# Mutating a minibinder against Nematocida transcription elongation factor 1 homolog

The target is transcription elongation factor 1 homolog from Nematocida.

Target sequence: MARKKTQRVKRKAPNARAEKRFSCLECNREHTVVCVIESAKNRGTAKCTFCEATHRCQTNRLSQAIDVYADWVDHVEKKSSM

Starting binder sequence: SDAAKARRLRILYEAAREISRELYEIFQNILEFRREARARGASEEDERIYRESRAESRRPHSSAIASLLRMIDEVES

Folding the sequences together gives this model.
Amino acid sequence: MARKKTQRVKRKAPNARAEKRFSCLECNREHTVVCVIESAKNRGTAKCTFCEATHRCQTNRLSQAIDVYADWVDHVEKKSSM
Amino acid sequence: SDAAKARRLRILYEAAREISRELYEIFQNILEFRREARARGASEEDERIYRESRAESRRPHSSAIASLLRMIDEVES
């Protein structure tokens, strides 16, 4: 009889930590892209932890990881449609 | 007042987090669509649907963020 109280103990990632929630646009591996935002520099970096593909873009005070990733997607799509 | 400004700024920053969370969820659905389409031999039409879906979700989000940035600037001015 399984215990109902298997509380998944979710480790809270620090807010300043990069999120690892995106698929790489080069190698297509899931959950391998980490986005880091350097607010003082208005810079965002998306990097695949597997294949090392890297994208940088300018950010603003409201930018989140998804904004850096979306910029990378736009960049790739722009090149594809040329 | 300073307290009112701080409260309004926190509201605006929280609104930005909410719409970015929404974009994250939409992107995950779009990526799942692409993954499933590729598993069955994605057509050129499937890839076009993927591209358009992404652009149409991003455009309103970008517009909303731009508006929030202007509102924050007005509160801080």

All structures and effects on binding described here are computed, and none has been tested by experiment.

1. Would swapping the starting binder, our initial template, for the Leu69Glu variant improve binding? Prediction: No, a large setback. Leu69, on the binder's second helix, rests against target loop residues Asn60 and Leu62. Glutamate trades that packing for a backbone hydrogen bond with target Arg61, and the binder shifts position. A charged group probably makes a poor cover for the nonpolar Leu62.

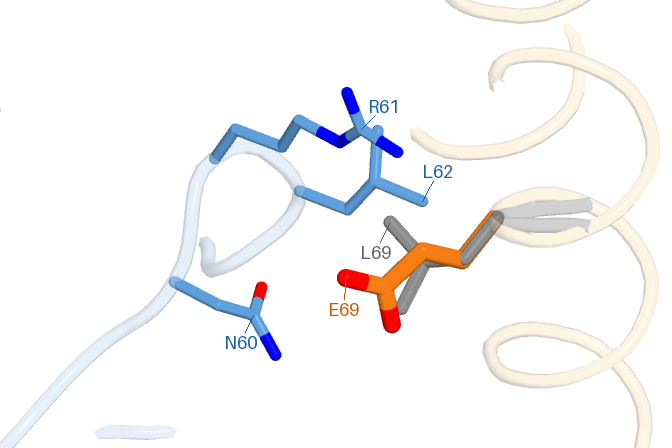
Leu69Glu near target Asn60, Arg61 and Leu62, with the old side chain gray, the new one orange and target residues blue. Dashes in these pictures mark polar contacts in a single prediction; the text goes by what most predictions agree on, which may be fewer bonds.

2. Would the Leu23Phe + Ser62Arg variant bind less well than the template? Prediction: No, it binds far better. On the first helix, Phe23 keeps leucine's contact with target Ile66 and also reaches Ala70. On the second, Arg62 grazes target Asp74, where serine had no steady partner. Fuller coverage of the nonpolar patch may explain the gain, though neither mutation is tested alone. This variant becomes the template.

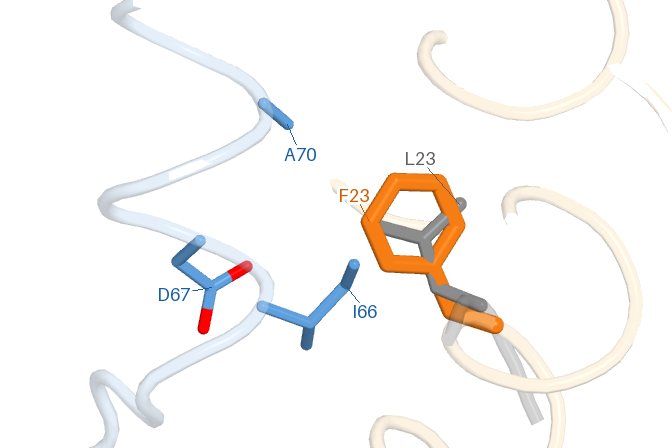
Leu23Phe beside target Ile66, Asp67 and Ala70.

3. What does Leu31His + Arg54Met do to affinity? Prediction: Affinity falls sharply. Leu31, on the first helix, lies against target Tyr69 and Val73, whereas histidine only hydrogen bonds to Tyr69. On the second helix, Arg54 forms a salt bridge with target Asp74 and leans on Glu77, while methionine merely brushes Val73. Binder Tyr50 also loses its hydrogen bond to target Glu77. Lost packing and lost charge pairing could both contribute.

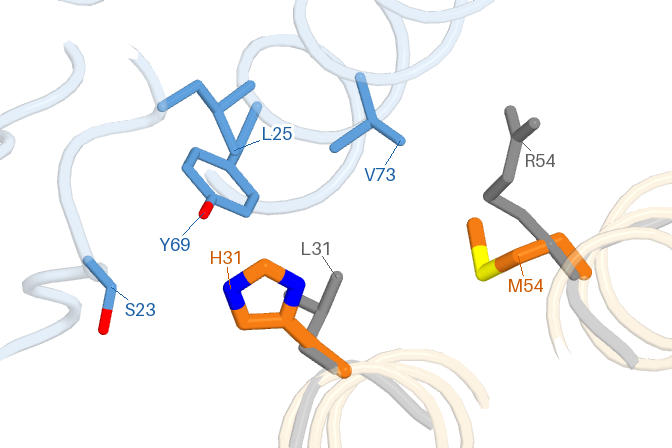
Leu31His + Arg54Met with target Ser23, Leu25, Tyr69 and Val73.

4. Does Gln28Met leave the target more firmly bound? Prediction: Yes, more firmly. This first-helix position sits against target Phe22 both before and after, so no new partner explains the gain. Methionine's flexible, nonpolar side chain plausibly suits the aromatic ring better than glutamine's polar amide. The mutation joins the template.

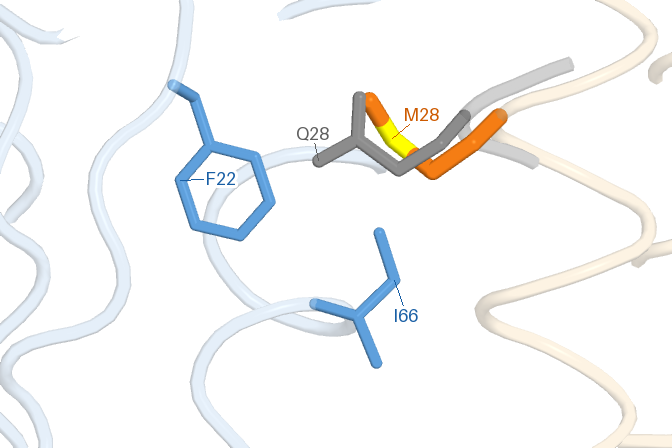
Gln28Met beside target Phe22 and Ile66.

5. Would the Tyr50Glu + Arg54Phe variant improve on the template? Prediction: No, a large setback. These second-helix residues normally meet an acidic patch on the target, Tyr50 hydrogen bonding to Glu77 and Arg54 pairing with Asp74. The variant cannot be placed reliably, so its contacts are unknown. Removing a positive charge and adding a negative one here probably turns attraction into repulsion.

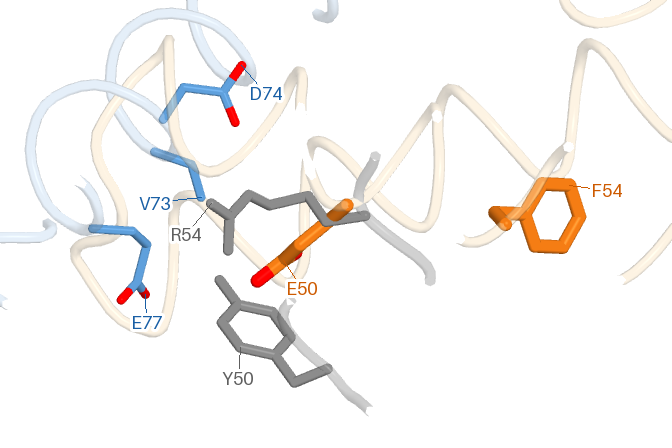
Tyr50Glu + Arg54Phe laid onto the template's pose, near target Val73, Asp74 and Glu77.

6. Would the Asp2Pro variant bind less well than the template? Prediction: No, about as well. Neither residue makes lasting contact with the target. Proline can disrupt a helix, but is probably tolerated at the very start of the first one. The template keeps Asp2.

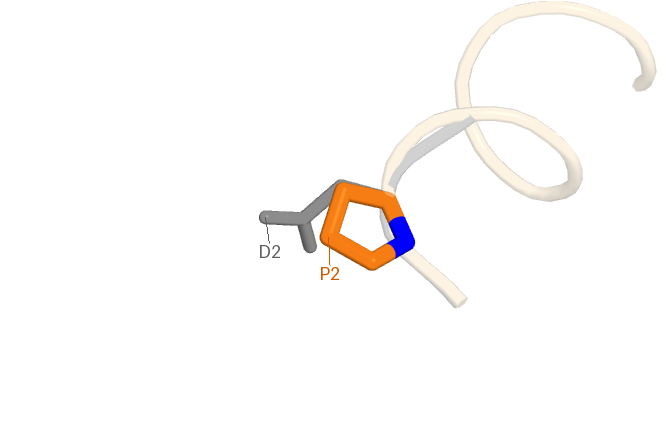
Asp2Pro, with no target residue near enough to draw.

7. How does Asp73Glu affect affinity? Prediction: There is no discernible effect. Asp73, late in the second helix, forms a salt bridge with target Arg61. The longer glutamate keeps the charge but makes only glancing contact, which suggests that this bridge contributes little. The template is unchanged.

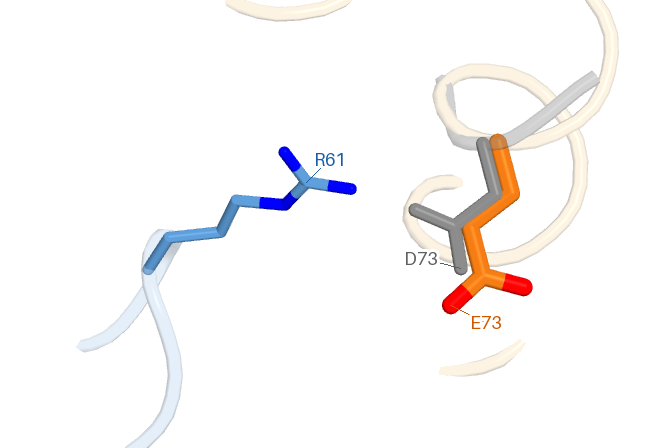
Asp73Glu beside target Arg61.

8. Does the Arg38Met + Asp73Tyr variant hold the target more firmly? Prediction: No, about as firmly. On the first helix, methionine gives up Arg38's salt bridge to target Glu77 and finds no steady partner. Tyr73 lies against target Arg61 in place of a charge pair. These bridges may be dispensable, or the new packing may offset their loss. Neither mutation is kept.

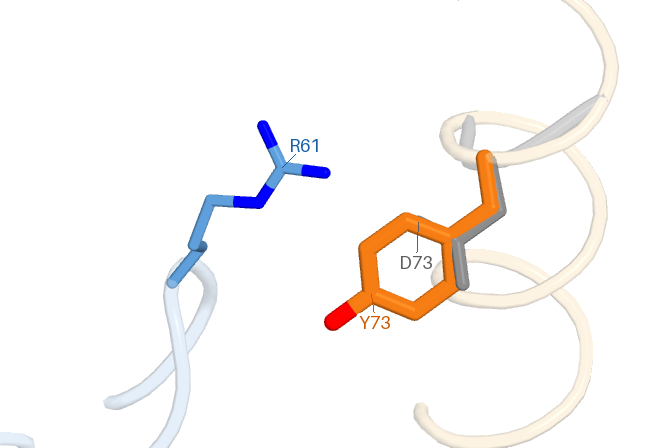
Asp73Tyr beside target Arg61.

9. Would replacing the template with the Tyr24Asp variant be an improvement? Prediction: No, it is a lateral change. Tyr24, on the first helix, contacts target Phe22 and Ile66. Aspartate keeps Ile66, leaves Phe22 and forms a salt bridge with target Arg21, while binder Met28 gains contact with Ile66. The gains and losses may cancel. Tyr24 stays.

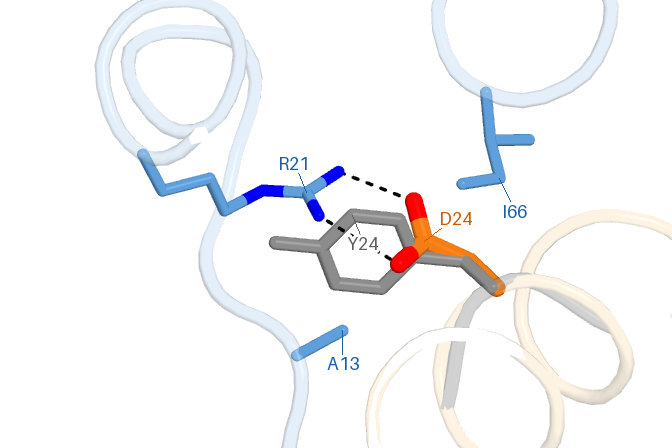
Tyr24Asp with target Ala13, Arg21 and Ile66.

10. Would the Arg54Gln + Arg58Pro variant bind less well than the template? Prediction: Yes, far less well. Both second-helix arginines pair with target Asp74, and Arg58 also rests on target Ala70 and hydrogen bonds to its backbone. No dependable bound arrangement emerges for the variant. The lost charges are a likely cause, and a mid-helix proline may also distort the binder, but these effects cannot be separated.

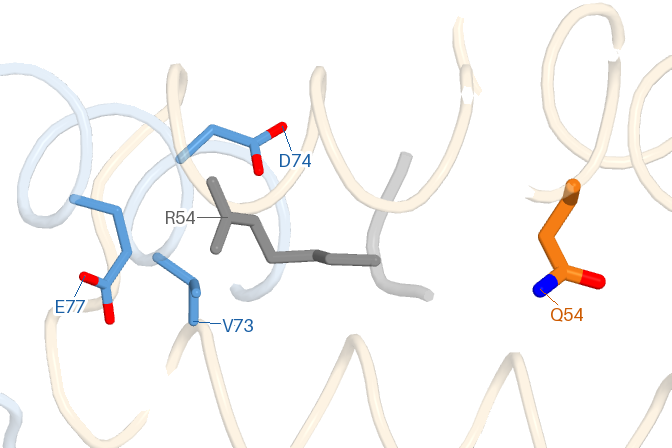
Arg54Gln laid onto the template's pose, near target Val73, Asp74 and Glu77.

11. What is the effect of Tyr13Leu + Leu31Phe on affinity? Prediction: Affinity decreases. On the first helix, Leu13 only skims target Leu62, which tyrosine lay against, and Phe31 meets target Leu25 instead of Tyr69 and Val73. Binder Phe27 picks up target Tyr69, and target Arg61 gains contact with binder Leu69 while losing its bridge to Asp73. Phenylalanine may fit poorly in Leu31's place, though this pair alone cannot establish that.

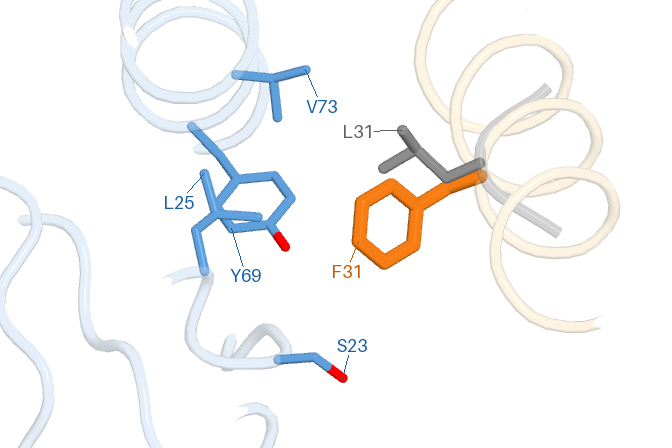
Leu31Phe among target Ser23, Leu25, Tyr69 and Val73.

12. Does Tyr13Ala tighten the binder's hold on the target? Prediction: No, the hold is about the same. Alanine loses contact with target Leu62, and target Arg61 again trades its bridge to binder Asp73 for contact with Leu69. Tyrosine therefore seems dispensable here, which points toward Leu31Phe as the cause of the previous decline. The template stays as it is.

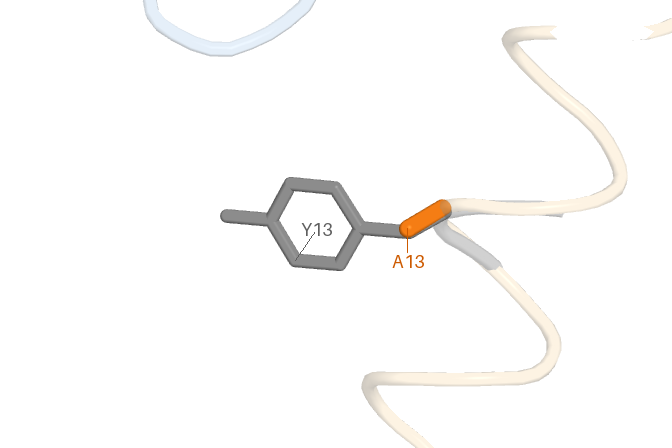
Tyr13Ala, with no target residue close enough to show.

13. Would switching to the Ile19Val + Ala55Arg variant improve binding? Prediction: No, it is a sideways step. Neither position 19 on the first helix nor position 55 on the second engages the target steadily, before or after. Elsewhere, binder Tyr24 reaches target Glu19 and binder Leu69 reaches target Arg61, without evident benefit. Neither mutation is carried forward.

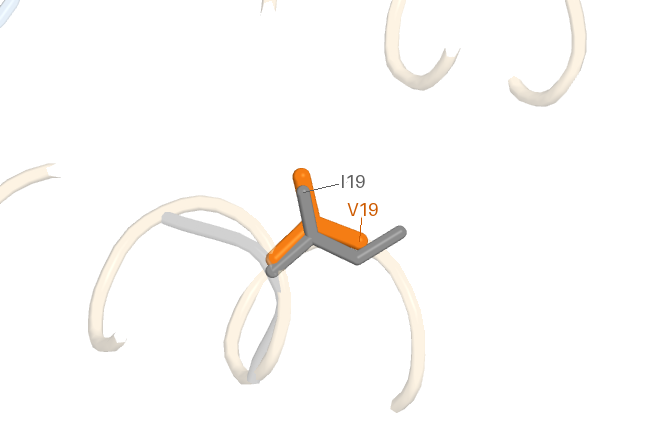
Ile19Val, with no target residue within drawing range.

14. Would the Leu68Val variant bind more weakly than the template? Prediction: No, about equally well. On the second helix, valine settles against target Leu62, which leucine only grazed, and binder Leu69 gains contact with target Arg61. This exchange of nonpolar side chains seems too minor to matter, and Leu68 remains.

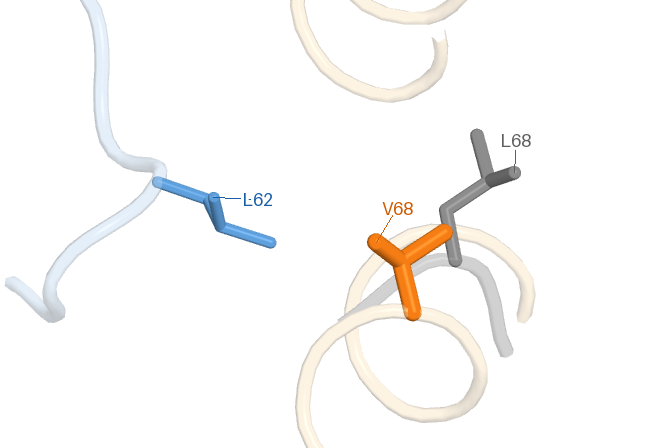
Leu68Val beside target Leu62.

15. How does affinity respond to Leu31Tyr? Prediction: Affinity decreases. Tyrosine keeps target Val73 but exchanges Tyr69 for Leu25. Binder Phe27 takes up target Tyr69, while binder Tyr50 loses its hydrogen bond to target Glu77. This lone mutation suggests that leucine fits the site better than a rigid ring, consistent with the histidine and phenylalanine variants.

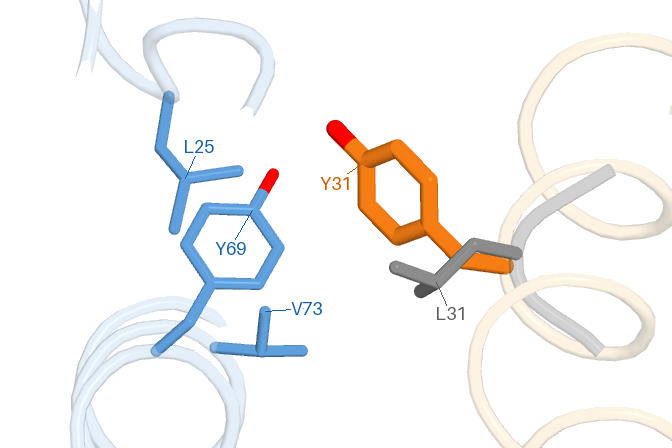
Leu31Tyr among target Leu25, Tyr69 and Val73.

16. Does Ala15Arg + Tyr24Asn leave the target more firmly bound? Prediction: No, about as firmly. Position 15, on the first helix, has no steady target partner with either residue. Asn24 retains target Ile66 but loses Phe22, and binder Leu69 gains contact with target Arg61. As with aspartate, the ring at position 24 appears optional. Neither mutation is adopted.

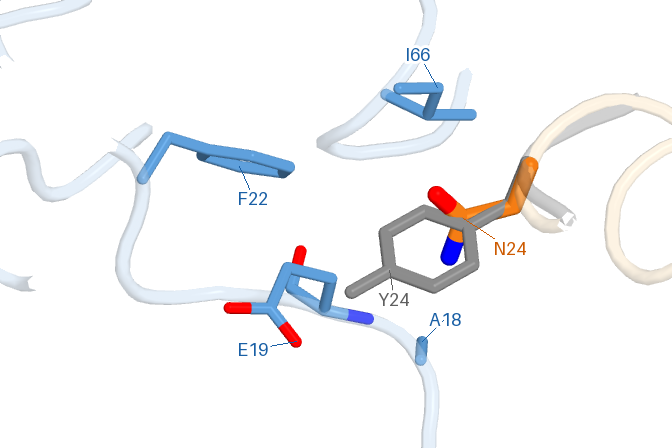
Tyr24Asn with target Ala18, Glu19, Phe22 and Ile66.

The best design overall carries Leu23Phe + Gln28Met + Ser62Arg and is predicted to bind far better than the starting binder.

Final binder sequence: SDAAKARRLRILYEAAREISREFYEIFMNILEFRREARARGASEEDERIYRESRAESRRPHRSAIASLLRMIDEVES

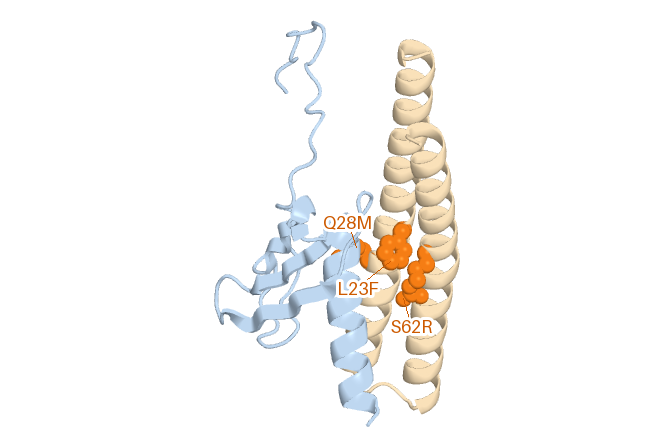
The final complex, with the target pale blue, the binder pale orange and the side chains of Leu23Phe + Gln28Met + Ser62Arg as orange spheres.

Against this target, the predictions favor well-fitted nonpolar side chains along the binder's first helix: Phe23 against target Ile66 and Ala70, Phe27 against Ala70 and Val73, Met28 against Phe22, and Leu31 against Tyr69 and Val73. Single mutations support Met28 and Leu31, whereas Phe23 shares its credit with Arg62, and Phe27 is never varied. On the second helix, they favor a nonpolar Leu69 over target Leu62, positive Arg54 and Arg58 facing target Asp74, and Tyr50 hydrogen bonding to target Glu77, although the evidence for those last three comes from paired mutations.

The predictions disfavor a ring at binder position 31, glutamate at 69, and combinations that remove Arg54, including those with an acid at 50 or a proline at 58. Binder positions 13, 24, 38, 68 and 73 touch the target but tolerate the substitutions tried, and the changes away from the interface, at 2, 15, 19 and 55, bring no predicted gain.